Antibody variants against NAD kinase

The target is NAD kinase (nadK) from Syntrophomonas wolfei subsp. wolfei.

Target sequence: MKIILVNNRFKENTEKKAQEIAGQLSALNVEVIIDNGLDEPYAGTVDFIMVLGGDGTMLRAARRYGQRAIPVLGVNMGTVGFLSNIEINELAEYLPLILREEYSLEARMMLEVAVFQQQSLLTRVFCLNELLLRSNSPRMLSFALEISGQKLEPYRGDGLIVSTTTGSTAYSLSAGGPIADPQLDAFIVTPVASHIINKRPLVVSPEREISLHLLEEREAIIGIDGQIKMDFGAENRVLIKRAPHPLLMVNLKAKPFFTSIDRSLQRQ

Starting antibody Fv, its heavy (H:) and light (L:) chains each numbered sequentially: VH: QVQLVESGGGVVQPGRSLRLSCTASGFTFSEFNVHWVRQAPGKGLEWVAAITYEGSNTYYAESVKGRFTISRDNSKNILFLQMDSLRLEDTAVYYCAKDRIWYSHAFYGMDVWGQGTLVTFSS VL: DIQMTQSPSSVSASVGDRVTITCRASQGIRSWLNWYQQKPGKAPKLLIYAAKFRQSGVPSRFSGSGSGSDFTLTISSLQPEDFATYYCQQSRNRPLTFGGGTKVEHK

Every structure and effect on binding here is a model's prediction, plausible but unmeasured.

Problem: What happens on changing H:tryptophan 102 to methionine in CDR-H3?

Solution: The mutant ranks worse than the start. H:Trp102 lies against target Gln118, Gln119, Glu235, Asn236 and Arg237, hydrogen bonding to the Gln118 backbone and, through its own backbone, to Arg237. With methionine the antibody cannot be placed reliably, suggesting that a flexible chain is a poor substitute for the broad ring.

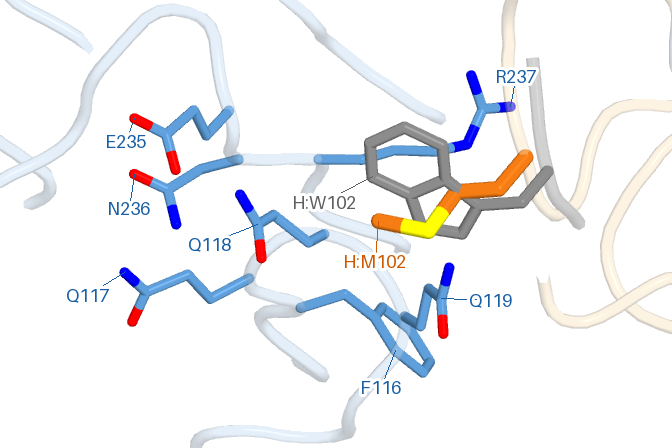
H:tryptophan 102 (gray) to methionine (orange), with target residues including Gln118, Gln119 and Arg237 (blue). Dashes in these pictures mark polar contacts in a single prediction; only those that persist from model to model count as bonds in the text.

Problem: How does L:serine 31 to arginine in CDR-L1 fare?

Solution: It is predicted to impair binding relative to the start. L:Ser31 hydrogen bonds to target Glu153 through both side chain and backbone, and touches Pro154. Arginine might seem a natural partner for glutamate, but it may be too long for this spot. The mutant's placement is uncertain.

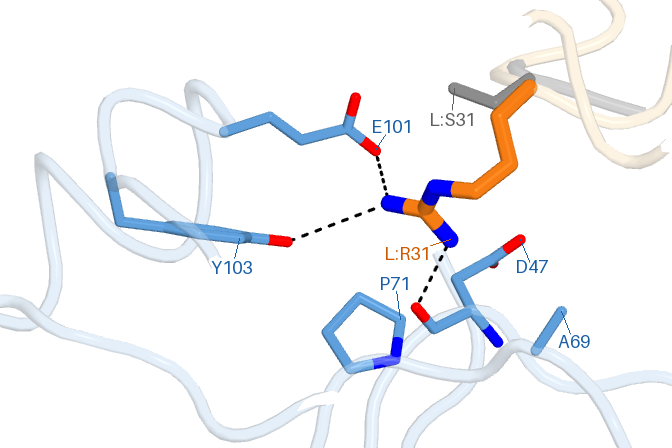
L:serine 31 to arginine, the old binder overlaid on the new pose, with target Asp47, Glu101 and Tyr103.

Problem: What about H:tryptophan 102 to histidine?

Solution: This ranks worse than the start, which remains the running best. No dependable arrangement replaces tryptophan's contacts around target Gln118 and Arg237. Histidine is aromatic, but perhaps too small and polar to cover this patch.

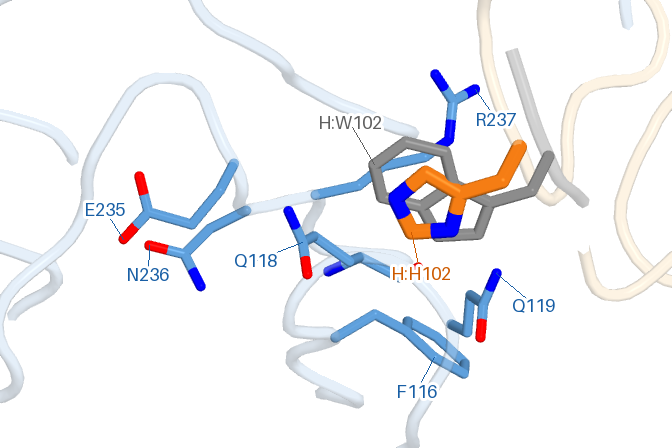
H:tryptophan 102 to histidine, with target Phe116, Gln118 and Arg237.

Problem: And H:tryptophan 102 to tyrosine?

Solution: The mutation is predicted to improve binding and joins the running best. H:Tyr102 still meets target Gln118, Gln119 and Arg237 and keeps the backbone hydrogen bond to Arg237. In this model it gives up Glu235, Asn236 and the Gln118 hydrogen bond, but reaches Phe116. A six-membered ring meeting that phenylalanine may be what sets it apart from the other three residues.

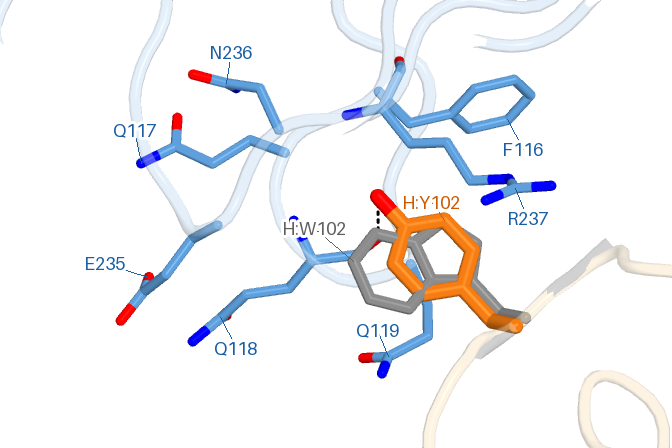
H:tryptophan 102 to tyrosine, with target Phe116, Gln118, Gln119 and Arg237.

Problem: What does H:tyrosine 108 to serine do in CDR-H3?

Solution: It is expected to hurt badly. H:Tyr108 hydrogen bonds to target Glu146 and rests against Lys151 and His213. Serine retains a hydroxyl but probably lacks the reach and surface for either job, and the modelled complex becomes unreliable.

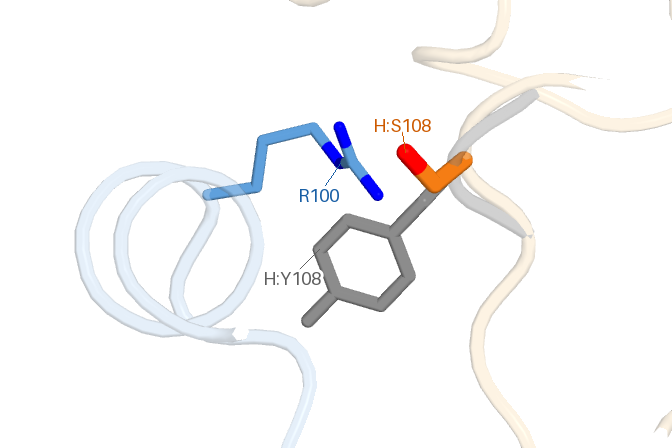
H:tyrosine 108 to serine, the old binder overlaid on the new pose, with target Arg100.

Problem: How does L:arginine 30 to glycine in CDR-L1 compare?

Solution: It ranks far below the running best. L:Arg30 leans on target Glu153, whereas the mutant has no trustworthy placement. Glycine removes the side chain and may also loosen a loop whose next two residues contact the target.

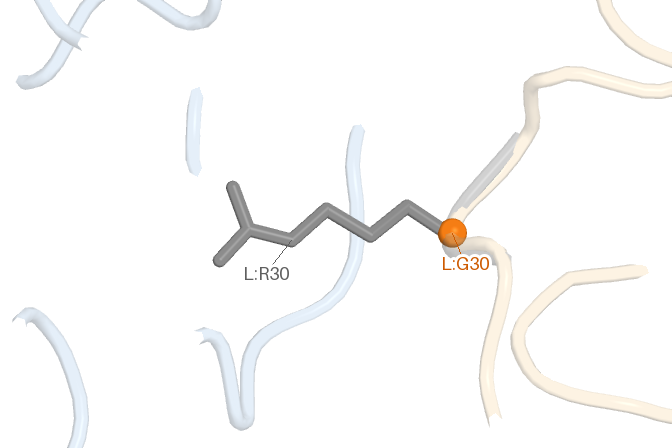
L:arginine 30 to glycine, the old binder overlaid on the new pose, with no target residue near enough to draw.

Problem: What follows from H:tyrosine 103 to asparagine in CDR-H3?

Solution: Predicted binding is greatly impaired. H:Tyr103 sits against target Phe116, and with asparagine the antibody's position is in doubt. A short polar amide presumably cannot replace the contact between two aromatic rings.

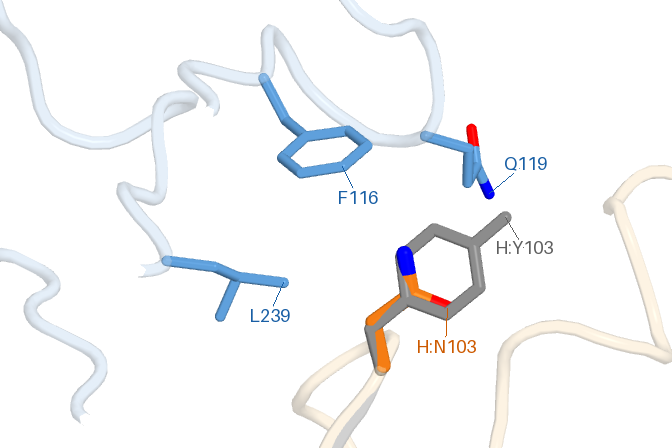
H:tyrosine 103 to asparagine, with target Phe116, Gln119 and Leu239.

Problem: What is the effect of H:glutamate 31 to alanine in CDR-H1?

Solution: The mutant ranks far better and becomes the running best. Either residue touches target Gln119, but now H:Thr28 and H:Tyr103 do too, and H:Tyr103 hydrogen bonds to its backbone. Removing a longer, charged side chain, which is costly to shield from water, may let both loops close around the glutamine.

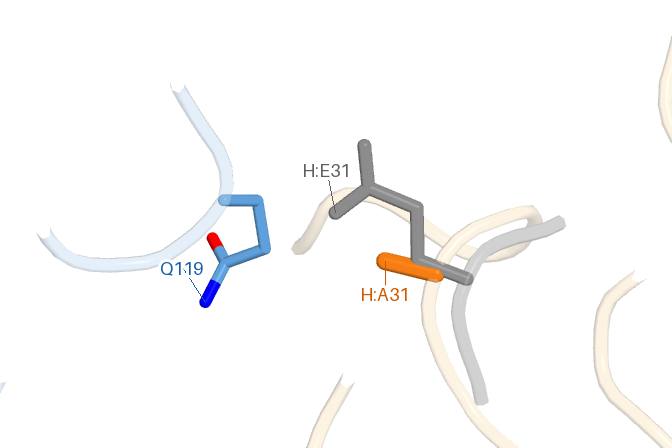
H:glutamate 31 to alanine, with target Gln119.

Problem: Where does L:arginine 92 to lysine in CDR-L3 rank?

Solution: It is about level with the running best and is not kept. L:Arg92 has no consistent target contact, and lysine only grazes target Lys151. L:Arg30 gains a hydrogen bond to the Lys151 backbone, without evident benefit.

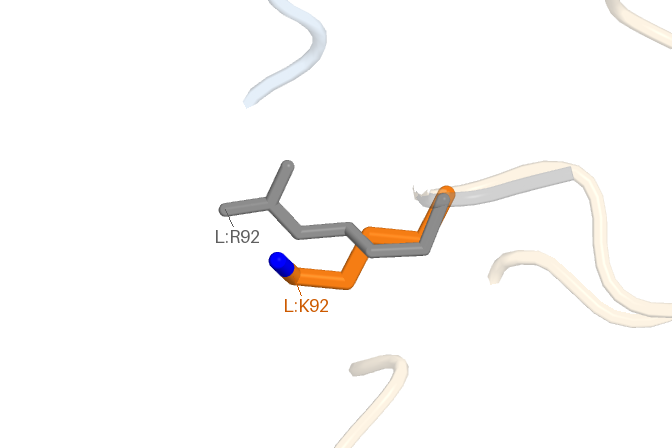
L:arginine 92 to lysine, with no target residue near enough to draw.

Problem: What happens with L:arginine 30 to valine?

Solution: Predicted binding hardly changes, and arginine stays. Valine preserves the contact with target Glu153, although L:Ser31 loses both hydrogen bonds to that residue and L:Trp32 loses one to the target Leu152 backbone. Set beside glycine, this suggests that having a side chain here matters more than having a positive charge.

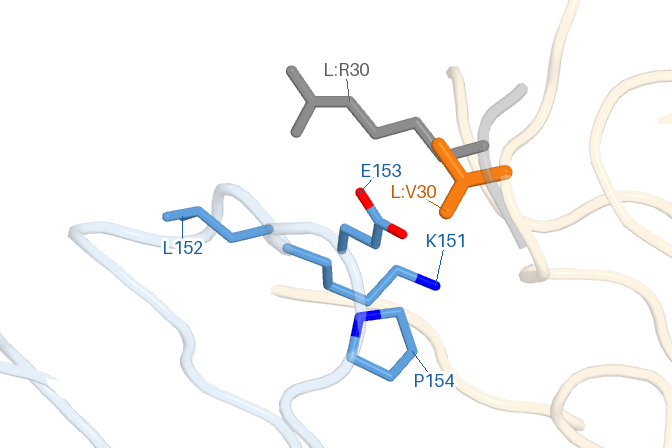
L:arginine 30 to valine, with target Lys151, Leu152, Glu153 and Pro154.

Problem: How about L:arginine 92 to aspartate?

Solution: This is expected to help, and it is carried forward. Aspartate just brushes target Lys151, while L:Arg30 gains a hydrogen bond to that residue's backbone. Lysine produces the same contacts, so these do not explain the gain. Charge may: aspartate could attract target Lys151, which arginine and lysine would repel.

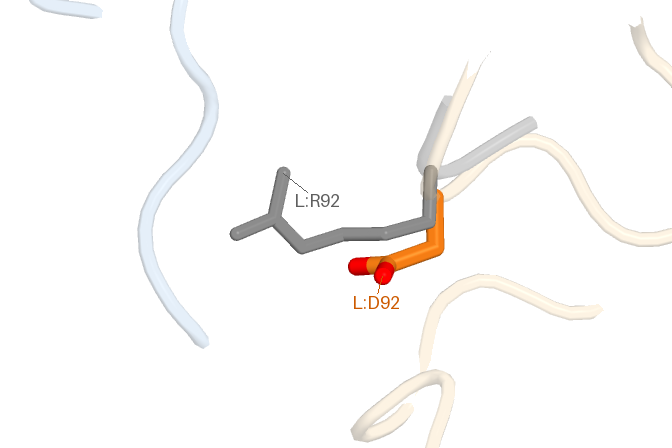
L:arginine 92 to aspartate, with no target residue near enough to draw.

Problem: What does L:phenylalanine 53 to tyrosine do in CDR-L2?

Solution: The ranking is essentially unchanged, so phenylalanine remains. Both rings lie against target Ser142, Leu215 and Glu216. The new hydroxyl hydrogen bonds to Ser142, and H:Tyr102 gains a bond to the target Phe116 backbone. These may merely replace bonds to water.

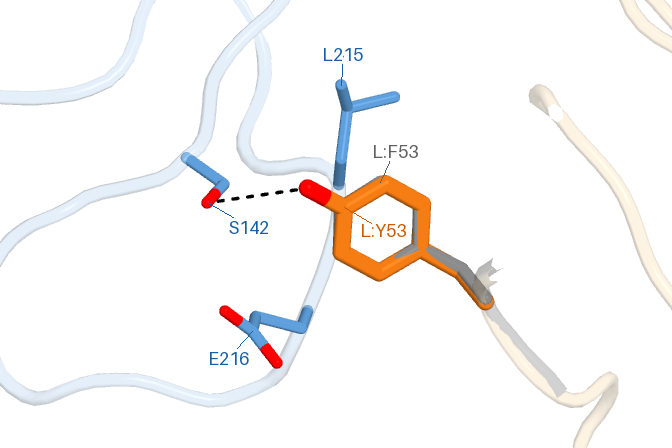
L:phenylalanine 53 to tyrosine, with target Ser142, Leu215 and Glu216.

Problem: How does L:arginine 30 to tryptophan fare?

Solution: It ranks worse than the running best. Tryptophan touches target Glu153 but forfeits arginine's hydrogen bond to the Lys151 backbone. L:Ser31 loses its bonds to target Glu153 and H:Ala106 parts from target Glu146, though L:Trp32 reaches target Leu215. Valine sheds the same L:Ser31 bonds without penalty, so a wider shift caused by the bulky ring is a likelier reason.

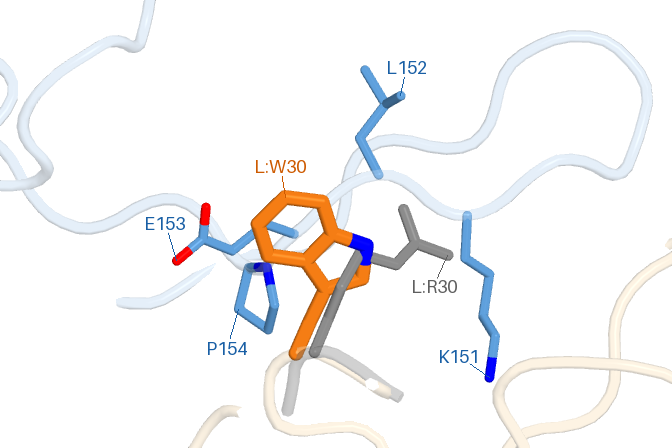
L:arginine 30 to tryptophan, with target Lys151, Leu152, Glu153 and Pro154.

Problem: What comes of H:histidine 105 to asparagine in CDR-H3?

Solution: It is expected neither to help nor to hurt, and is not adopted. Both residues hydrogen bond to target Glu146 through their backbone, which probably makes the side chain secondary.

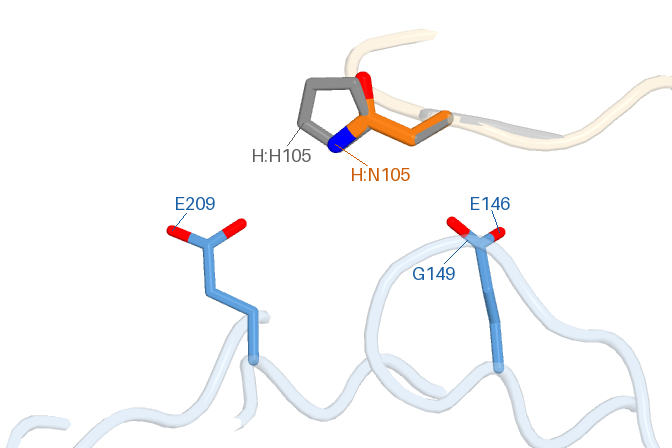
H:histidine 105 to asparagine, with target Glu146, Gly149 and Glu209.

The overall best ranks far above the start and combines H:tryptophan 102 to tyrosine, H:glutamate 31 to alanine and L:arginine 92 to aspartate.

Final sequence: VH: QVQLVESGGGVVQPGRSLRLSCTASGFTFSAFNVHWVRQAPGKGLEWVAAITYEGSNTYYAESVKGRFTISRDNSKNILFLQMDSLRLEDTAVYYCAKDRIYYSHAFYGMDVWGQGTLVTFSS VL: DIQMTQSPSSVSASVGDRVTITCRASQGIRSWLNWYQQKPGKAPKLLIYAAKFRQSGVPSRFSGSGSGSDFTLTISSLQPEDFATYYCQQSDNRPLTFGGGTKVEHK

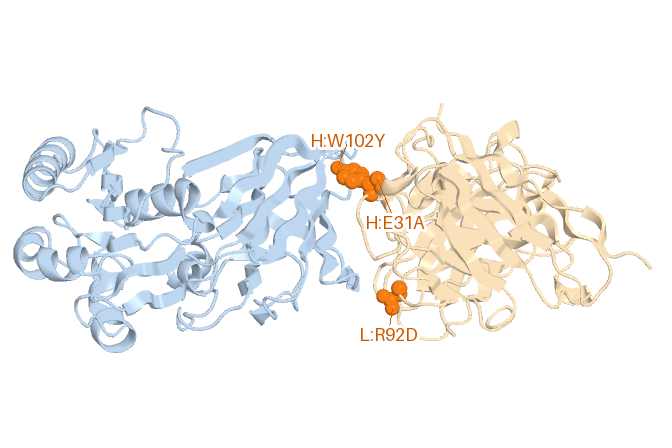
The final complex, target pale blue and binder pale orange, with side chains that differ from the start as orange spheres.

Against this target, the predictions favor aromatic rings in CDR-H3: H:Tyr102 and H:Tyr103 around target Phe116, Gln119 and Arg237, and H:Tyr108 spanning target Glu146, Lys151 and His213. They prefer small, neutral alanine at H:31 beside target Gln119, and a negative charge at L:92 near target Lys151. Along target residues 151 to 154, they favor compact L:Ser31 and either arginine or valine at L:30; L:Trp32 also lies here, though it is untested. Tyrosine at L:53 and asparagine at H:105 are tolerated, and an extra hydrogen bond alone need not raise the ranking.

The predictions disfavor small polar replacements at H:103 and H:108, methionine or histidine at H:102, glutamate at H:31, arginine at L:31, and glycine or tryptophan at L:30.